# Fitting a minibinder to the helical surface of a Fido domain protein

The surface covered by the binder was largely helical, with a leucine-rich stretch near the target's amino terminus, a second hydrophobic patch formed by later helices, and charged side chains scattered among them. It belonged to a Fido domain-containing protein from Candidatus Gottesmanbacteria. A minibinder of 78 residues met it with three helices and their adjoining loops.

Target sequence: MKYLTTEDVLLLHHLSVEKSGGSHGLRDPGLLDAAVHRPQATFAGEDLYPTIFDKAGALCHSLIKNHAFVDGNKRTSLLSAMTMLELNGYVFQCEQEQLVAFGLKIDNENVSPEGIATWFKAHSTKR

Starting binder sequence: QLLKDEDVTKEEKEKLKKLYREIVKEYSKIKGEKFSEEKFEKQFKDIPLVVFRFFPGKFATEGSKKREKSPFEGVFNL

Co-folded model of the target and the binder:
């Protein structure tokens, strides 16, 4: 299992803001670090997020909800989760309009980490 | 659809490496930690090809191979 580091997420955020606009800025380094490590969380010695899709859902959800950046939290969250899927041997494919719609839905409708995981699984195939 | 190591030029990798180094240095300052060249090199080794897939024109040079647009271009509207 391959995980992103906090610096990987910072790189994706920086590139995202440069490409599509918004203000650079990290509001809370602690909340960022907590979100990045959420996929590795355990309870009673067991993973809270056992599958790669559960881990991607947790990463995406936590980055959006922790809101550690000034701008680009949704963009960075989706890019980070998709990056982790690809590092672990999955190809993510989704129509661009569906991707945008789902990104907005996560925040506006409080989609759970499990709901996000289900969506990533439905749009991913193993290489 | 997946980039191979041979599809990315040395110049493209060096441009990304320079940017990533600055990010790692800045974050080390925020944490009150010293920059570690060894840690940085290990981290950089693990990520480069995925970035080129998401940002296909960002680091392009005259020697760069033409790449398809990111299948995730819509994410940049969020």
């Amino acid at each position: 299992m391959k995980y992103l580091t906090t610096e990987d997420v910072l790189l994706l955020h920086h590139l995202s803001v440069e490409k599509s606009g918004g203000s650079h800025g990290l509001r809370d380094p602690g909340l960022l670090d907590a979100a990045v490590h959420r996929p590795q969380a355990t309870f009673a010695g067991e993973d809270l997020y056992p599958t790669i899709f559960d881990k991607a859902g947790a990463l995406c959800h936590s980055l959006i909800k922790n809101h550690a950046f000034v701008d680009g939290n949704k963009r960075t969250s989706l890019l980070s989760a998709m990056t982790m899927l690809e590092l672990n041997g999955y190809v993510f494919q989704c129509e661009q309009e569906q991707l945008v719609a789902f990104g907005l839905k996560i925040d506006n409708e409080n989609v759970s980490p499990e709901g996000i995981a289900t969506w990533f699984k439905a749009h991913s195939t193993k290489r | 659809q997946l980039l191979k190591d041979e599809d990315v030029t040395k110049e493209e990798k060096e441009k990304l490496k320079k940017l990533y180094r600055e990010i790692v240095k800045e974050y080390s300052k925020i944490k009150g930690e010293k920059f570690s060249e060894e840690k940085f090199e290990k981290q950089f080794k693990d990520i480069p090809l995925v970035v080129f897939r998401f940002f296909p024109g960002k680091f392009a040079t005259e020697g760069s191979k033409k790449r398809e647009k990111s299948p995730f271009e819509g994410v940049f509207n969020l």

Every structure and binding effect described here was computed, not measured. Each step applied one or more changes to the best design so far, which was replaced only when a variant ranked above it.

## Polar contacts and their hydrophobic neighbours

The first step changed binder Lys58 to Tyr. This loop lysine had rested against target Leu15 and formed a salt bridge with Glu18. Assessed against the target, the variant showed essentially no change in predicted affinity, and it was set aside. Tyrosine touched both target residues, so its ring may have compensated for the lost charge pair.

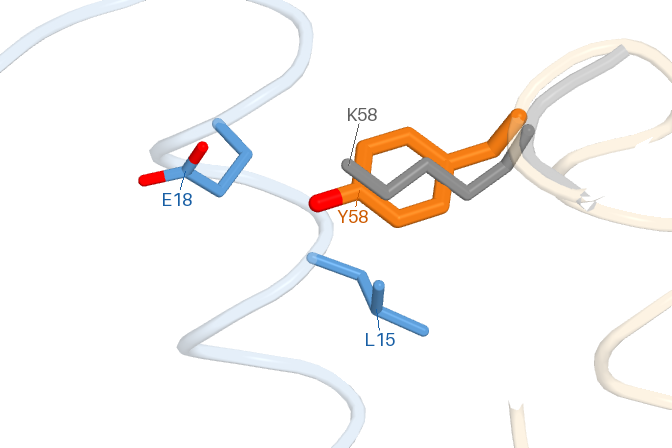
Binder Lys58 to Tyr, with the old side chain in gray, the new one in orange, and target Leu15 and Glu18 in blue. Here and below, any dashes link polar atoms that lie close in one sampled model; the text counts only contacts that most of the models share.

Gln43 to Leu, in the binder's second helix, replaced an amide that had hydrogen-bonded to target Thr5 and Glu7. It left an about equally good binder in the prediction, and glutamine stayed. Leucine lay against the same two residues, perhaps trading exposed hydrogen bonds for packing of similar value.

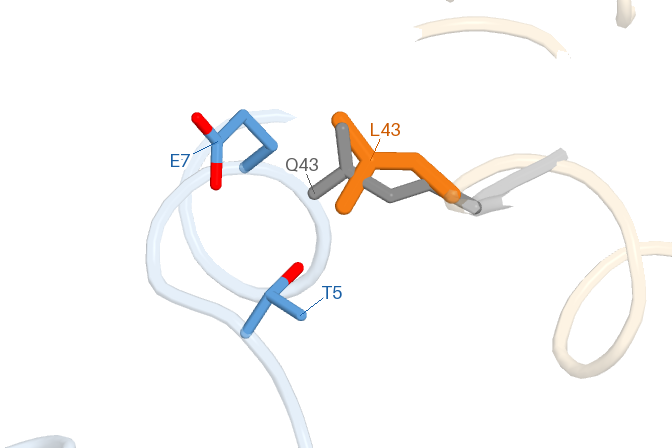
Binder Gln43 to Leu, beside target Thr5 and Glu7.

Further along that helix, Phe54 to Tyr altered a ring seated on target Leu79, Met82 and Thr83. The computed reading was probably no real difference, and the change was dropped. Tyrosine kept those contacts, suggesting that its hydroxyl was accommodated but added little.

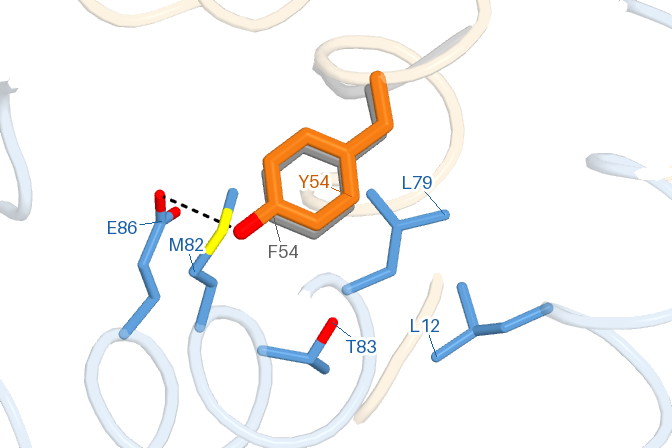
Binder Phe54 to Tyr, among target Leu79, Met82, Thr83 and Glu86.

Glu73 to Asp shortened a side chain in the binder's third helix that had formed a salt bridge with target Lys19. The predicted verdict was no difference, so glutamate remained. Aspartate only grazed target Lys19 and Gln96, which implied that the bridge had been worth little, as is common where water competes for charges.

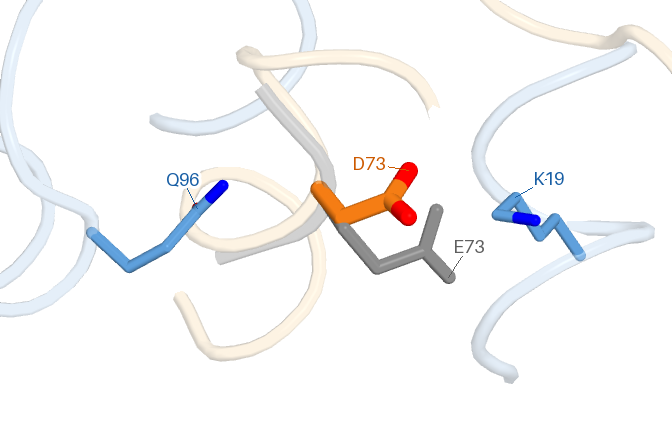
Binder Glu73 to Asp, near target Lys19 and Gln96.

In the binder's first helix, Ile23 to Val trimmed a residue that had touched target Leu10, Leu11 and His14. Modelled binding moved essentially nowhere, and isoleucine was retained. Valine gave up the histidine but held both leucines, probably the more useful part of the contact.

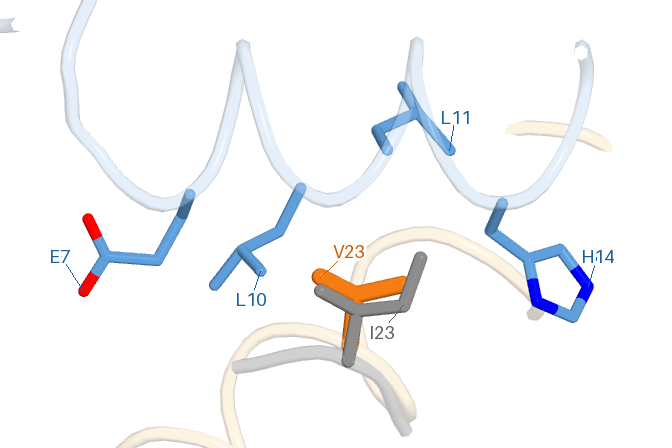
Binder Ile23 to Val, facing target Leu10, Leu11 and His14.

## The aromatic cluster and its surroundings

The next step combined binder Phe55 to Tyr, Val75 to Ala and Phe76 to Tyr. Loop residue Phe55 had covered target Leu15, Ser16 and Lys19. In the third helix, Val75 had met target Arg75, Leu78 and Leu79, while Phe76 had met target Ser16, Lys19, Ser20 and Leu79. The variant showed about the same computed affinity and was not kept.

Tyr55 exchanged target Ser16 for Leu79, Ala75 touched only target Leu99, and Tyr76 retained target Lys19 and a backbone hydrogen bond to Ser20. The contacts did not explain why so much rearrangement cost so little.

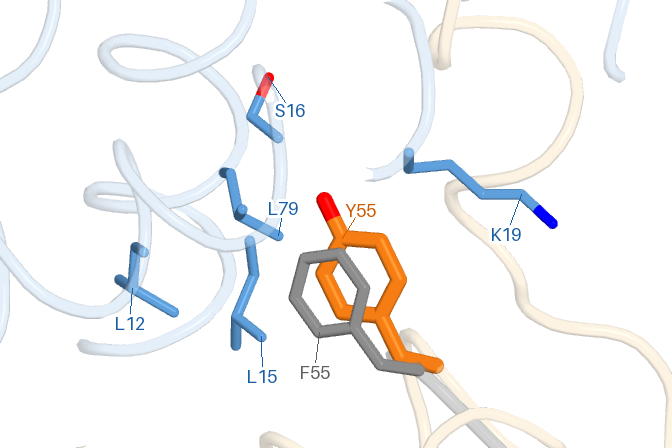
Binder Phe55 to Tyr, with target Leu15, Ser16, Lys19 and Leu79.

Binder Phe54 to Tyr, Phe55 to Met and Phe72 to Trp followed together. The first two rings had covered the patches around target Met82 and Leu15, respectively, and loop residue Phe72 had touched target Met82, Phe92 and Leu99. These changes left a binder predicted to be weaker, and they were discarded.

Trp72 spread across target Leu79, Met82, Thr83 and Glu86 and hydrogen-bonded to the backbone of Phe92. Tyr54 met only target Glu86, and Met55 only target Leu15. The bulky indole may have displaced Tyr54, which had been tolerated alone, although the loss could not be assigned to one change.

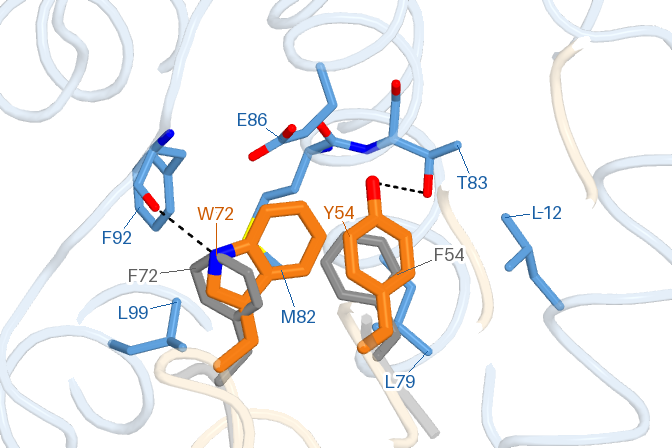
Binder Phe72 to Trp and Phe54 to Tyr, around target Leu79, Met82, Thr83, Glu86 and Phe92.

Lys39 to His altered a position in the binder's second helix with no lasting target contact. The computation called it even, and lysine stayed. Histidine also found no steady partner, which probably accounted for the indifference.

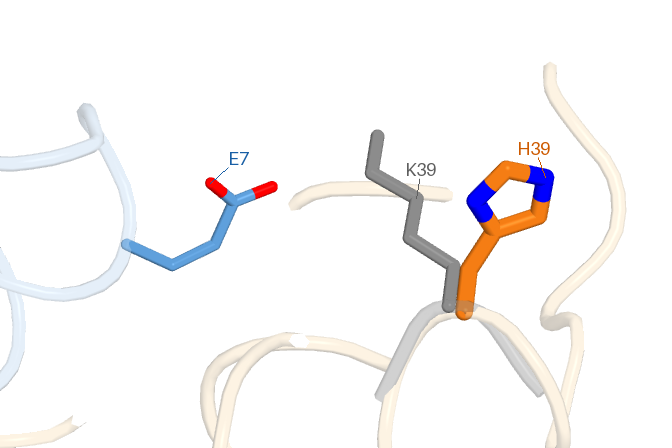
Binder Lys39 to His, shown with target Glu7.

Binder Phe72 to Val removed the loop ring that had touched target Met82, Phe92 and Leu99. This pushed predicted binding upward, and the variant became the best design so far. Valine settled against target Leu79 and Met82. Elsewhere, binder Ile47 reached target Thr83, binder Phe54 exchanged target Leu79 for Glu86, and the backbone of binder Pro71 hydrogen-bonded to target Gln96, although binder Phe76 lost its backbone bond to target Ser20. A smaller hydrophobic group may have let the surrounding segments sit more comfortably.

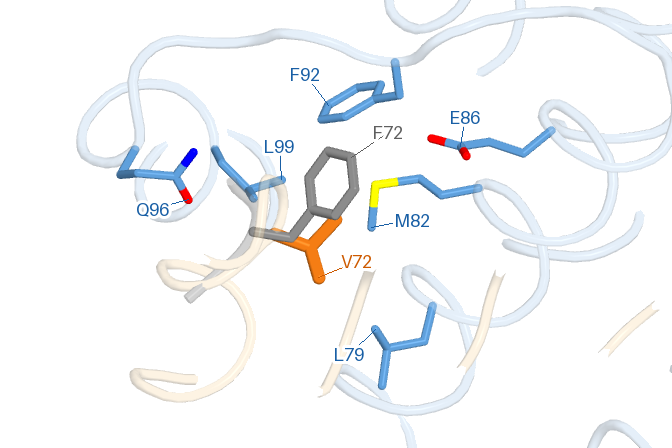
Binder Phe72 to Val, among target Leu79, Met82, Phe92, Gln96 and Leu99.

With Val72 in place, binder Gln43 to Asp, Phe55 to Tyr and Val75 to Gln were combined. Gln43 had hydrogen-bonded to target Glu7, Phe55 had covered target Leu15, Ser16 and Lys19, and Val75 had nestled among target Arg75, Leu78, Leu79 and Leu99. The variant showed a loss in computed affinity and was dropped.

Asp43 brought a negative charge close to target Glu7, Tyr55 touched target Leu15 and Leu79, and Gln75 merely brushed target Gln96. Charge repulsion and lost hydrophobic packing were both plausible causes, but this step did not separate them.

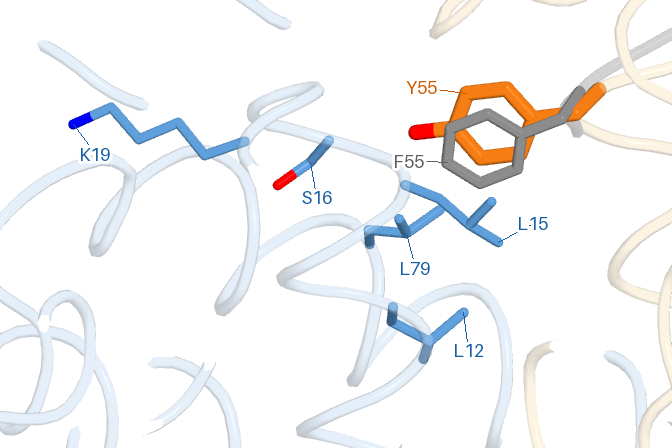
Binder Phe55 to Tyr, beside target Leu15, Ser16, Lys19 and Leu79.

## The loops and the target's amino-terminal helix

Binder Lys58 to Gln removed the charge from the loop residue that had contacted target Leu15 and paired with Glu18. The binder was expected to be about as good as before, so the best design so far stood. Glutamine only skimmed target Leu15, Glu18 and Lys19, again suggesting that this salt bridge was dispensable.

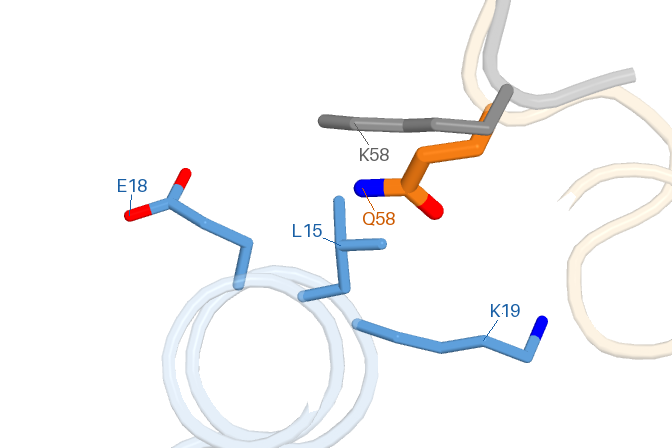
Binder Lys58 to Gln, near target Leu15, Glu18 and Lys19.

The next step joined binder Pro48 to Lys, Lys58 to Gln and Lys69 to Pro. Of the old residues, only Lys58 had steadily engaged the target, at Leu15 and Glu18. The computed reading was a probable gain in affinity, and all three changes were carried forward.

Neither Lys48 nor Pro69 made steady contact, and Gln58 was marginal. Binder Gln43 gained a hydrogen bond to target Thr5, while binder Asp46 lost a salt bridge to target Lys2. These contacts did not explain the gain. Removing proline from the second helix and placing one in a loop might have steadied the bound shape, but neither change was tested alone.

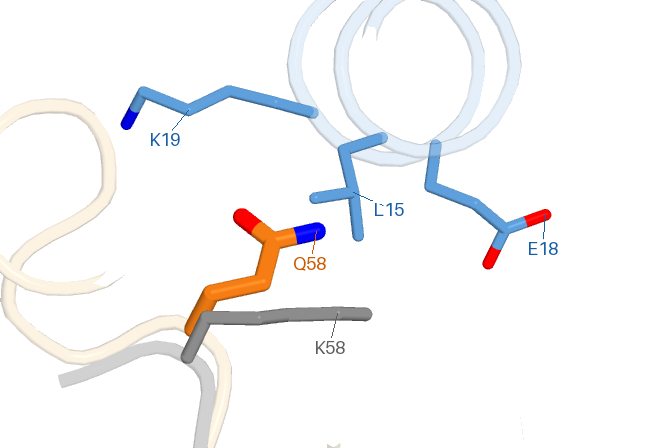
Binder Lys58 to Gln, shown with target Leu15, Glu18 and Lys19.

Binder Tyr20 to Trp, Arg53 to Gln and Val72 to His came next. Tyr20, in the first helix, had lain against target Glu7, Asp8 and Leu11, hydrogen-bonding to Asp8. Arg53, in the second, had formed a salt bridge with target Glu86, and Val72 had touched target Leu79, Met82 and Phe92. The predicted verdict was far worse, and none was kept.

Trp20 had the same neighbours but no hydrogen bond, Gln53 scarcely reached target Glu86, and His72 retained only target Met82. Polar pairing and hydrophobic contact had been lost together, and either or both could have been responsible.

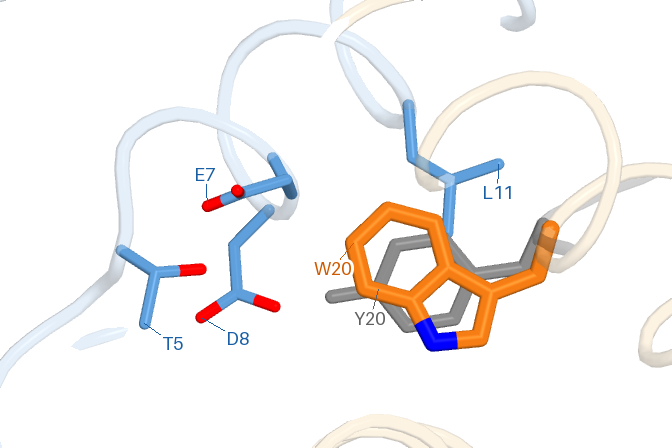
Binder Tyr20 to Trp, facing target Thr5, Glu7, Asp8 and Leu11.

Binder Gln58 to Phe replaced the amide that had skimmed target Leu15, Glu18 and Lys19. Modelled binding hardly moved, and glutamine remained. The ring lay against all three residues, so added contact at this position apparently had little value.

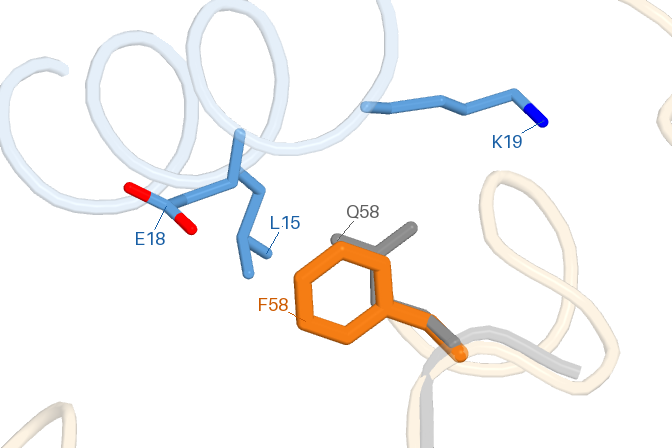
Binder Gln58 to Phe, beside target Leu15, Glu18 and Lys19.

Binder Gln58 to Met put a flexible hydrophobic chain in place of the same loosely engaged glutamine. The variant showed no appreciable change in predicted affinity and was set aside. Methionine contacted target Leu15 and Lys19. With charged, polar, aromatic and aliphatic residues all faring alike, the position seemed peripheral.

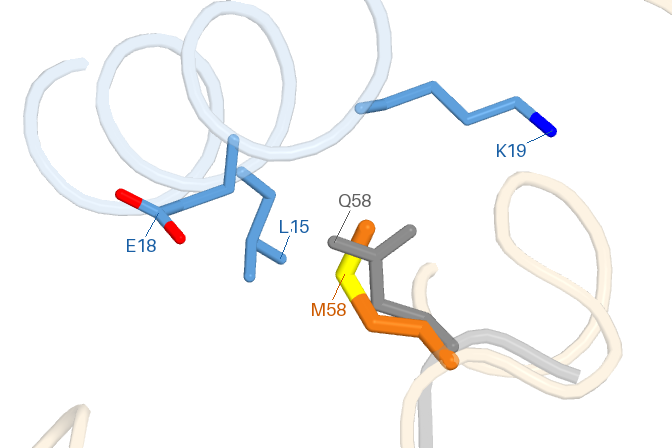
Binder Gln58 to Met, beside target Leu15, Glu18 and Lys19.

## The hydrophobic patches and the binder's tail

Binder Val51 to Glu, Phe59 to Leu and Leu78 to Phe were made together. Val51, in the second helix, had lightly touched target Leu11 and Leu15, and loop residue Phe59 had leaned on target Leu15. The binder's terminal Leu78 had sat among target Lys74, Val100, Gly103 and Leu104. The changes left a binder predicted to be far weaker, and they were discarded.

Glu51 pressed against target Leu11 and Thr83, Leu59 had no steady contact, and Phe78 no longer reached target Leu104. Burying a carboxylate beside leucine may have been costly, though its effect could not be separated from the lost packing.

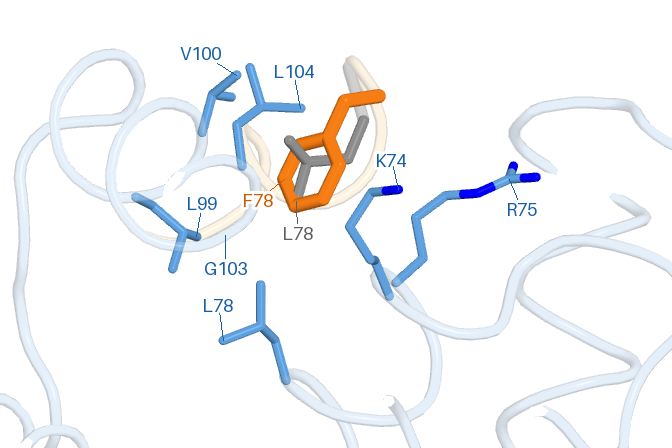
Binder Leu78 to Phe, among target Lys74, Val100, Gly103 and Leu104.

Binder Val72 to Glu introduced a charge where valine had met target Leu79, Met82 and Phe92. The computed reading was a probable loss in affinity, so valine stayed. Glutamate touched target Met82, Phe92 and Gln93 but not Leu79, and binder Leu78 lost contact with target Lys74. This nonpolar patch probably offered little compensation for stripping water from a carboxylate.

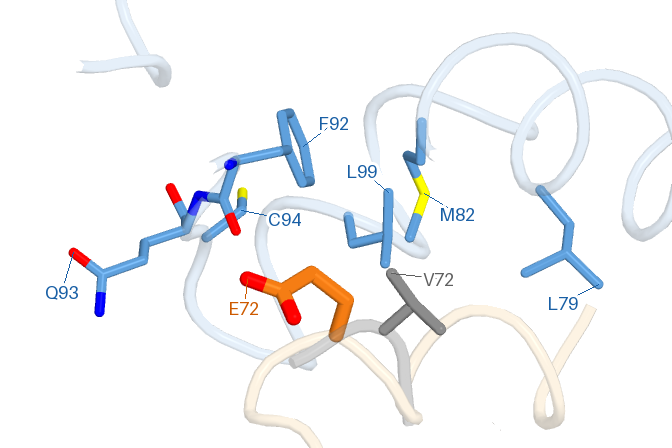
Binder Val72 to Glu, with target Leu79, Met82, Phe92 and Gln93.

## The interface as a whole

The best design overall carried Phe72 to Val together with Pro48 to Lys, Lys58 to Gln and Lys69 to Pro. It ranked far above the starting design in predicted binding, and its interface was modelled with confidence.

Final binder sequence: QLLKDEDVTKEEKEKLKKLYREIVKEYSKIKGEKFSEEKFEKQFKDIKLVVFRFFPGQFATEGSKKREPSPVEGVFNL

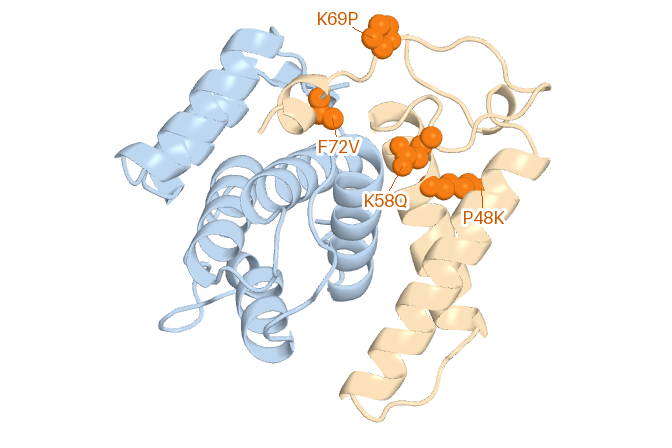
The whole final complex, with the target in pale blue, the binder in pale orange, and side chains that differ from the start as orange spheres.

The predictions favored broad hydrophobic coverage. Binder Leu16, Leu19, Ile23 and Tyr27 covered the stretch around target Leu10 and Leu11, while binder Phe55, Phe59 and Phe76 continued from target Leu15 to Ser20. Binder Ile47, Val50, Phe54, Val72 and Val75 gathered around target Leu79, Met82 and Thr83, and binder Leu78 reached target Val100 and Leu104. Several of these positions were never varied, so their roles rested on modelled contacts alone.

The clearest preference was for a compact nonpolar side chain at binder position 72, where valine outranked both phenylalanine and glutamate. Binder position 58 accepted varied chemistry, and positions 23, 54 and 73 tolerated conservative changes. Lys48 and Pro69 were favored only as part of a combination.

On the less certain evidence of grouped changes, the predictions favored keeping binder Tyr20 as a hydrogen-bond partner for target Asp8, Arg53 as a countercharge for target Glu86, and Phe59 and Leu78 as hydrophobic contacts. They disfavored combinations that put tryptophan or histidine at binder position 72, glutamine at 75, or an acid at 43 or 51, where it faced the target's Glu7 or Leu11, respectively.